Scientist: The site on ribosome-binding factor A mixes exposed hydrophobic side chains with glutamates and open backbone groups. How does a nanobody cover the greasy parts while satisfying the polar ones?

The target sequence is MTEEDALRIRKIESLIQDEVSMILETKISDEKIGMVTITRVKMTKDLKFANVYFTALGSEEERESSLKALTRASSRIQRFLGDNIRLKYTPVLRFFRDKGAESGFRVINILNDLRRKGRL

The starting nanobody is QVQLVESGGGLVQAGGSLRLSCTASGRTSGIQFIAWFRQAPGKERDRVSAIRLRSGKTWYHDSVKGRFTISRDNAKNTVYLQMNSLKPEDTAVYYCAAVTFRPGRGSEINVYWGQGTQVTVSS

Predicted complex (target, then binder):
């Protein structure tokens, strides 16, 4: 893979991240999806699949509910994406929880809890 | 990076109304959404409502739909929660949270919480 090919793929990943985020905000009404943030996209080299990572603010149950909702909506999101993106094939979307982002949420919550309890 | 200040809590009789405010300061340009949570004594913090600042899209927990309305004033970096038809079970400390996201390689997402404001609904 050339450096130019790698750069092109990263540009496509960024484009898909932005477009999927906009589609979720404007075209998808499922409230289970409401508090998600798309954090990154990883394309396969053949550009046929996009692994879309997200986090959700809330409980473990709400994060799993969001994953199920995104997965149910994946074909619909893919259709909207295809309307906006000029690729030979619109990639199939696969959604995953971003475990790194979830860990970041825990650290901030701990600090806020300590402040509320007067320990800071 | 981001500081949040809630206001507008207080004591109200059942059936009454309150309007909460959440004002953000600091590096507010990266805030994607602001959410309201509440925590009653002995319970975990529950999600109440949220609004995306760019699009204005809103979300509500089923227990508050039709009674609570979230809105924004982006010029003031302020989000409001209008709470109507209040019930004793709405009694809690209400917190706002801001979720920030900075895109790019090694993208950064953070949650910032306010100090909370007490809402008490008497029967």
């Amino acid at each position: 893979m050339t450096e130019e090919d790698a750069l092109r793929i990263r540009k496509i990943e960024s484009l898909i991240q932005d477009e999927v985020s906009m589609i979720l905000e404007t075209k998808i009404s499922d409230e289970k999806i409401g508090m998600v943030t798309i954090t990154r996209v990883k394309m396969t080299k053949d550009l046929k699949f996009a692994n879309v990572y997200f986090t959700a603010l809330g409980s473990e149950e709400e994060r799993e509910s969001s994953l199920k909702a995104l997965t149910r909506a994946s074909s619909r999101i893919q259709r909207f994406l295809g309307d906006n993106i000029r690729l030979k094939y619109t990639p199939v979307l696969r959604f995953f929880r971003d475990k790194g982002a979830e860990s970041g949420f825990r650290v901030i919550n701990i600090l806020n809890d300590l402040r509320r309890k007067g320990r800071l | 990076q981001v500081q949040l200040v809630e206001s507008g809590g207080g004591l109200v009789q059942a059936g009454g109304s309150l309007r909460l405010s959440c004002t953000a300061s600091g590096r507010t340009s990266g805030i994607q959404f602001i959410a309201w949570f509440r925590q009653a004594p002995g319970k975990e913090r529950d999600r109440v409502s949220a609004i995306r600042l760019r699009s204005g899209k809103t979300w509500y927990h089923d227990s508050v739909k039709g009674r609570f309305t979230i809105s924004r004033d982006n010029a003031k970096n302020t989000v409001y929660l209008q709470m109507n038809s209040l019930k004793p079970e709405d009694t809690a400390v209400y917190y706002c949270a801001a979720v920030t996201f900075r895109p790019g390689r090694g993208s950064e997402i953070n949650v910032y919480w306010g100090q909370g404001t007490q809402v008490t609904v008497s029967s």

Colleague: All structures and outcomes here are computed predictions, with no experimental backing. Numbering runs sequentially along each chain, rather than by an antibody scheme.

Scientist: In the binder's CDR3 loop, Ile109 rests on target Thr37, Thr55 and Phe105. What does tryptophan in its place do?

Colleague: That variant ranks lower than the start. Tryptophan touches target Thr55, Ala101 and Phe105, but the binder shifts and loses hydrogen bonds elsewhere. The ring is probably too bulky.

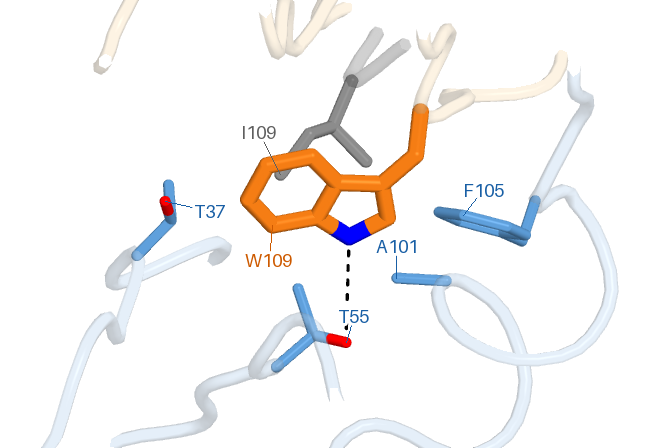
Tryptophan (orange) in place of Ile109 (gray), with target Thr37, Thr55, Ala101 and Phe105 (blue). In every panel, a dashed line is a polar contact in that particular model; a bond that most other predictions lack is treated as absent in the text.

Scientist: And valine in place of CDR3's Phe101, which lies across target strand residues Thr37 and Thr39?

Colleague: It is predicted to bind more weakly. Valine reaches only Thr37, and the binder moves, suggesting that the ring's breadth helps seat it.

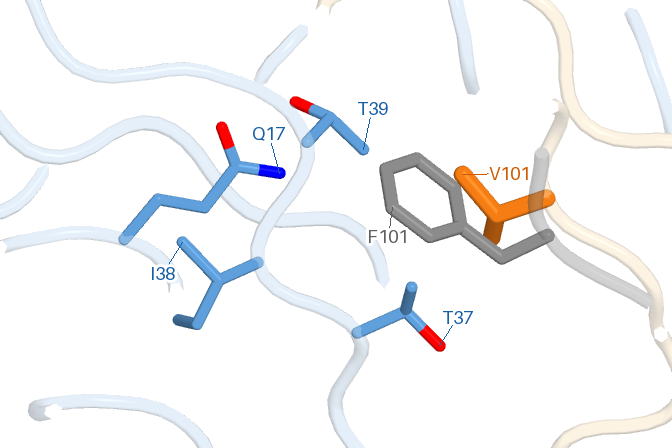
Valine in place of Phe101, with target Thr37 and Thr39.

Scientist: What about alanine in place of CDR3's Val111, which touches target Leu57 and Phe105?

Colleague: It ranks higher and becomes the incumbent, the design that subsequent substitutions build on. Alanine keeps both contacts, its backbone hydrogen-bonds to target Asn112, and binder Trp113 now reaches Leu57. The smaller side chain may let its neighbors settle closer.

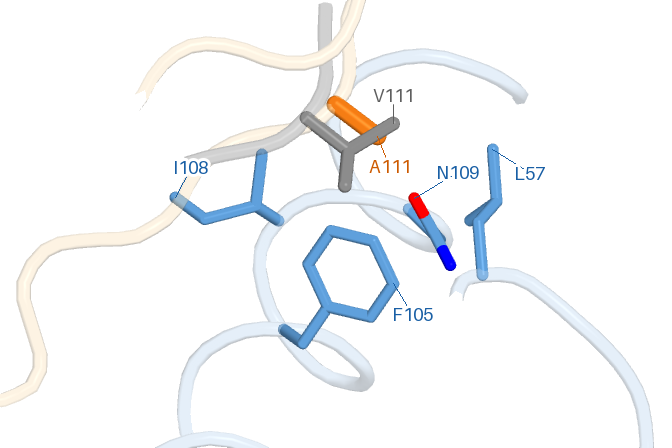
Alanine in place of Val111, with target Leu57 and Phe105.

Scientist: Val99 in CDR3 now touches target Leu57 and Phe105 too. What happens with isoleucine in its place?

Colleague: Predicted binding is much weaker. Isoleucine keeps only Leu57, and binder Trp113 stops packing against target Asn109. There seems to be little room for the extra carbon.

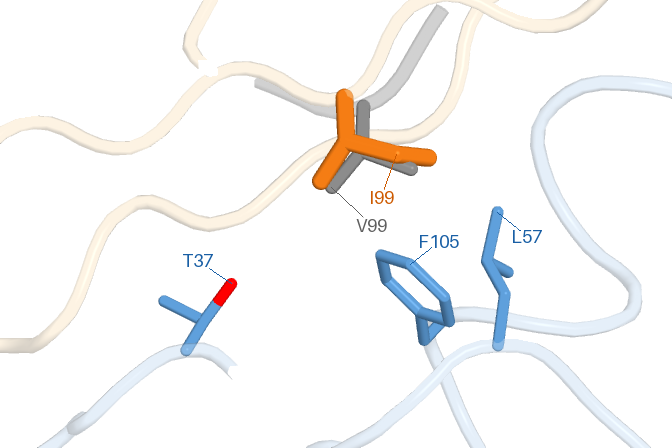
Isoleucine in place of Val99, with target Thr37, Leu57 and Phe105.

Scientist: In CDR2, Arg52 forms a salt bridge with target Glu25, touches Met35 and hydrogen-bonds to the Val36 backbone. Glutamate in its place?

Colleague: That ranks far lower, with no reliable placement of the binder. Glutamate probably repels Glu25, and it cannot donate the hydrogen bond.

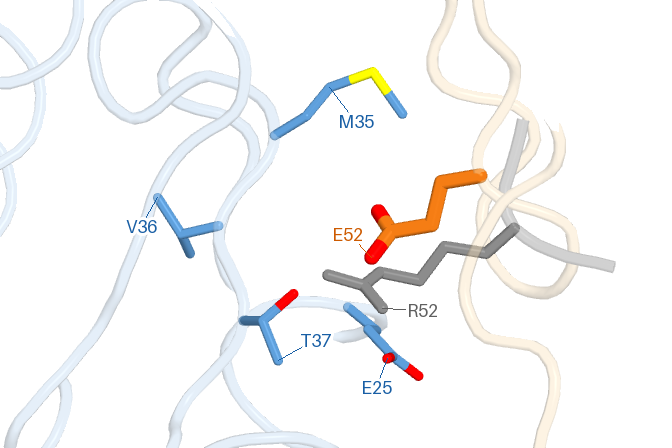
Glutamate in place of Arg52, with target Glu25, Met35 and Val36.

Scientist: And aspartate in place of CDR2's Ser55, which hydrogen-bonds to target Glu25?

Colleague: It is predicted to destabilize the complex greatly. The geometry is too uncertain to assign contacts, but repulsion between the carboxylates is plausible.

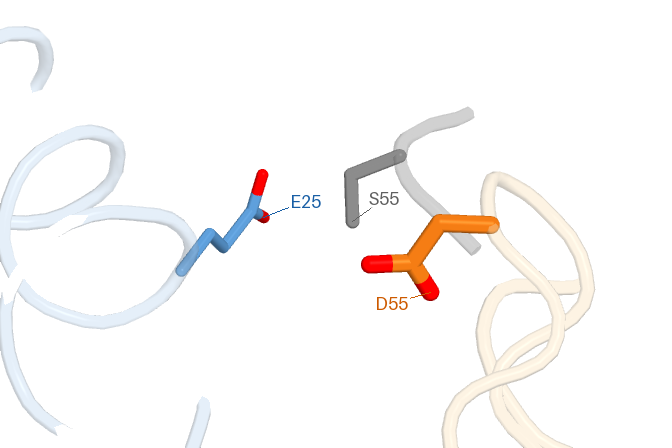
Aspartate in place of Ser55, with target Glu25.

Scientist: In CDR1, Phe33 leans on target Met35. How does tyrosine in its place fare?

Colleague: It is superior by the score and is carried forward. The ring stays on Met35, while the added hydroxyl bonds to the target's Leu57 backbone, which may explain the gain.

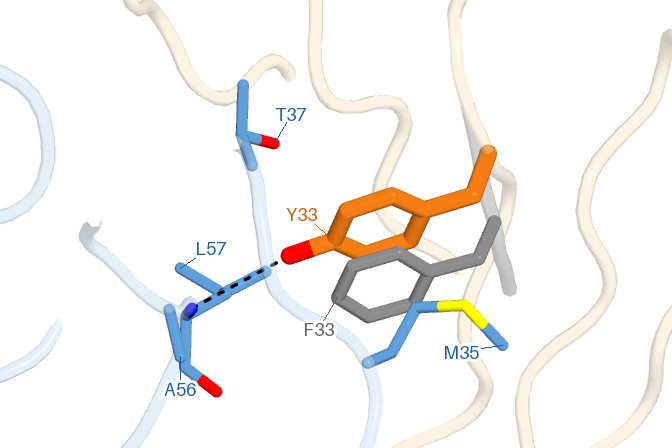
Tyrosine in place of Phe33, with target Met35 and Leu57.

Scientist: What about tyrosine in place of Arg52, the partner of target Glu25, Met35 and Val36?

Colleague: This variant is predicted to bind more tightly and becomes the incumbent. Tyrosine gives up the salt bridge but still touches Glu25 and Met35 and bonds to the Val36 backbone. Binder Gln32 also gains packing against target Thr37. A rigid ring may hold these contacts at less cost than flexible arginine.

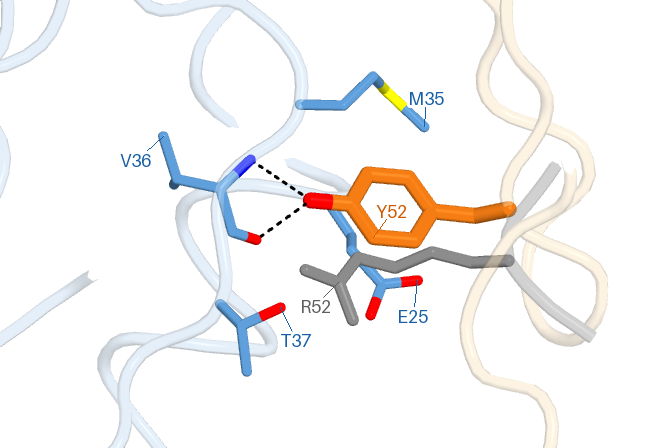
Tyrosine in place of Arg52, with target Glu25, Met35, Val36 and Thr37.

Scientist: Binder Ile109 now meets target Thr37, Ala101 and Phe105. Valine in its place?

Colleague: The rank is about the same, so isoleucine stays. Valine trades Ala101 for target Thr55 and keeps the others, so either branched side chain apparently fits.

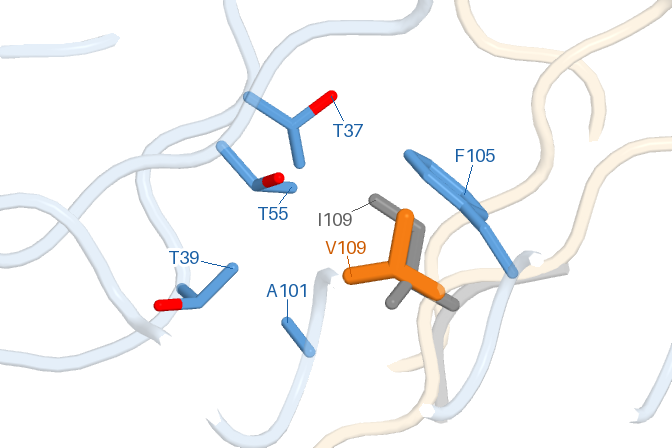
Valine in place of Ile109, with target Thr37, Thr55, Ala101 and Phe105.

Scientist: And proline in place of CDR3's Ser107, which grazes target Thr39?

Colleague: Predicted binding is essentially unchanged, and serine remains. Proline also just brushes Thr39. New contacts appear farther along, including binder Tyr112 against target Ile108, but why they bring no gain is unclear.

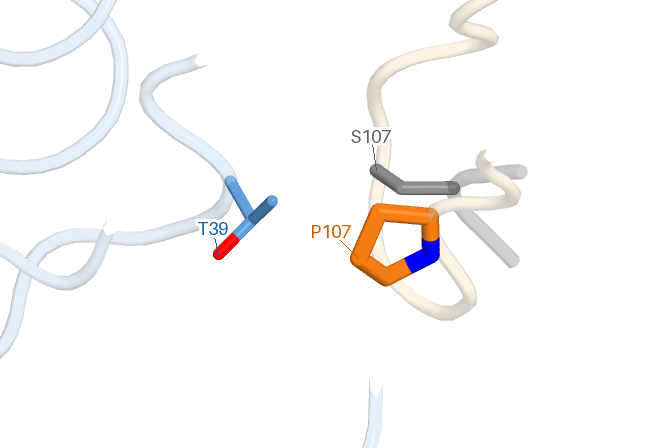
Proline in place of Ser107, with target Thr39.

Scientist: What of tyrosine in place of Ser55, which both touches and hydrogen-bonds to target Glu25?

Colleague: It ranks about level with the incumbent and is not kept. The ring spreads over target Met22, Glu25 and Thr26, but the hydrogen bond goes, and binder Arg54 loses its Met22 contact and Glu25 salt bridge. Gains and losses may cancel.

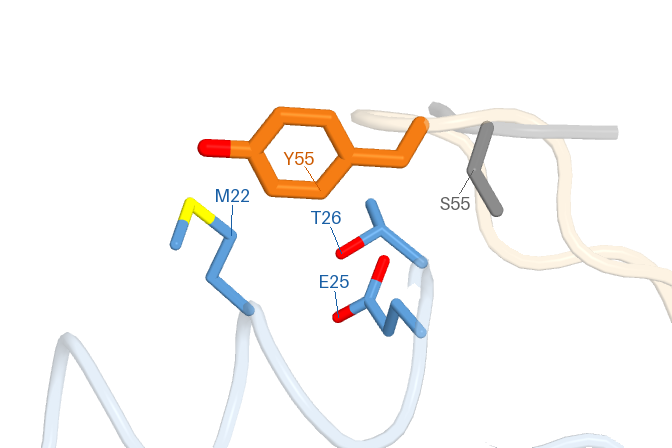
Tyrosine in place of Ser55, with target Met22, Glu25 and Thr26.

Scientist: Tyr112 in CDR3 has no lasting contact with the target. Histidine in its place?

Colleague: The two are comparable by the score, so tyrosine stays. Histidine finds no steady partner either, which is probably why.

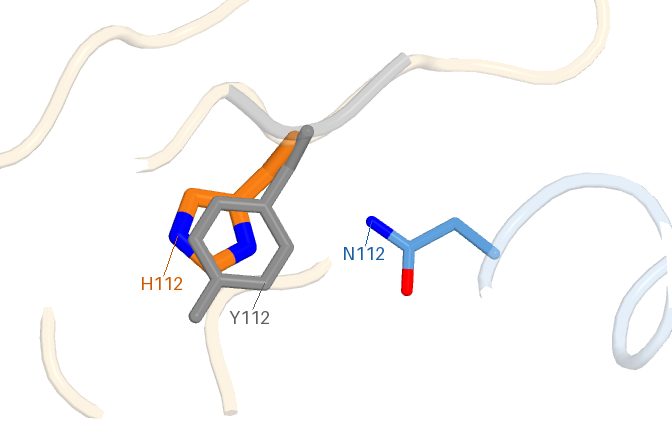
Histidine in place of binder Tyr112, with target Asn112.

Scientist: And leucine in place of Tyr52, which lies against target Glu25 and Met35 and bonds to the Val36 backbone?

Colleague: It is predicted to bind more weakly. Leucine preserves that packing but cannot make the bond, and binder Arg54 and Trp59 lose touch with target Met22 and Met35, respectively. Together with the arginine and glutamate results, this suggests that the position needs a hydrogen-bond donor.

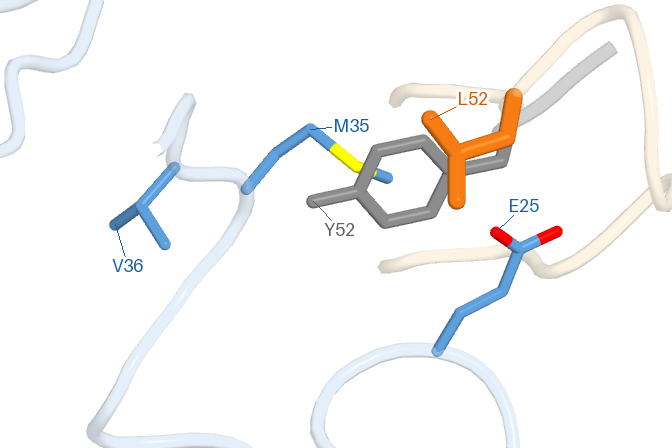
Leucine in place of Tyr52, with target Glu25, Met35 and Val36.

Scientist: How about proline in place of Ser55, the hydrogen-bond partner of target Glu25?

Colleague: It is far inferior by the score. Proline only skims target Glu25 and Thr26, the binder shifts, and its Arg54 loses Met22 and Glu25. Tyrosine at this position gives up similar contacts without penalty, so proline may also distort the loop while offering little packing in return.

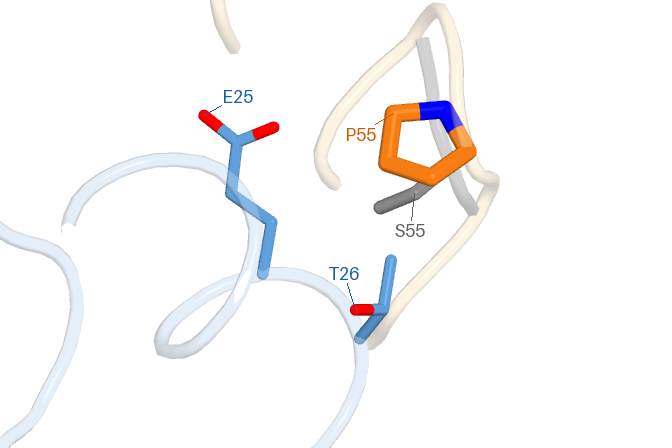
Proline in place of Ser55, with target Glu25 and Thr26.

Scientist: And serine in place of CDR2's Thr58, which has no consistent target partner?

Colleague: The rank hardly moves, and threonine is retained. Serine also stays clear of the target, so the missing methyl presumably matters little.

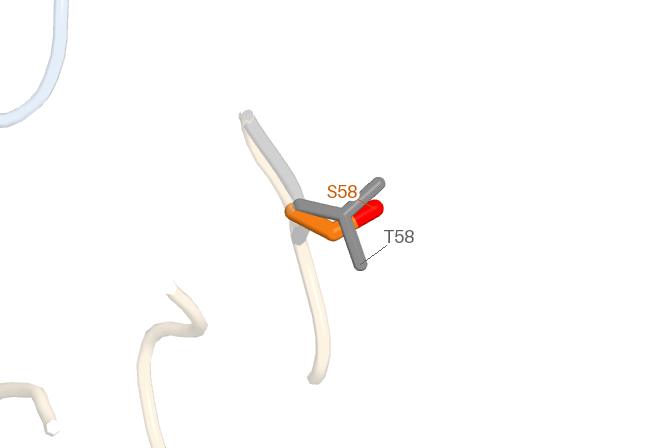
Serine in place of Thr58, with no target residue near enough to draw.

Scientist: At the base of CDR3, Ala97 lightly touches target Leu57. What does aspartate in its place do?

Colleague: It is predicted to destabilize the complex severely. Aspartate scarcely reaches Leu57 either, while binder Val99 and Ala111 lose that residue and Ile109 loses target Ala101. A charge beside this hydrophobic cluster probably disrupts its packing.

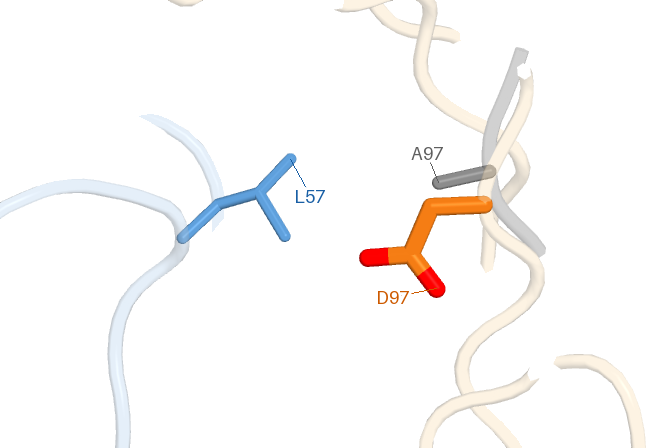
Aspartate in place of Ala97, with target Leu57.

Scientist: Which design comes out best overall?

Colleague: The one with alanine in place of Val111 and tyrosines in place of Phe33 and Arg52. It ranks far higher than the start, and its interface is confidently predicted. Tyr33's hydrogen bond does not show in the final model, however, so that explanation remains tentative.

Its sequence is QVQLVESGGGLVQAGGSLRLSCTASGRTSGIQYIAWFRQAPGKERDRVSAIYLRSGKTWYHDSVKGRFTISRDNAKNTVYLQMNSLKPEDTAVYYCAAVTFRPGRGSEINAYWGQGTQVTVSS

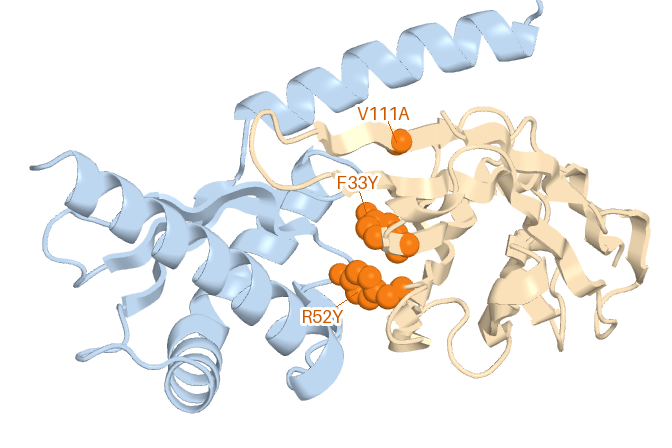
The final complex, with the target pale blue, the binder pale orange and the substituted side chains as orange spheres.

Scientist: So what does this target want from a binder?

Colleague: Around target Leu57 and Phe105, the predictions favor compact nonpolar side chains: alanine at binder positions 97 and 111, valine at 99, and isoleucine or valine at 109. They favor aromatic rings elsewhere, with Phe101 across target Thr37 and Thr39, Tyr33 against target Met35, and Tyr52 packing there too while bonding to the target's Val36 backbone. Position 55 accepts serine or tyrosine. Binder Gln32, Arg47, Lys57, Trp59 and Trp113 also line the modelled interface, though no variant tests them.

The predictions disfavor acidic residues facing target Glu25 or beside target Leu57, extra bulk at binder positions 99 and 109, shrinking 101 to valine, proline at 55, and losing the hydrogen-bond donor at 52.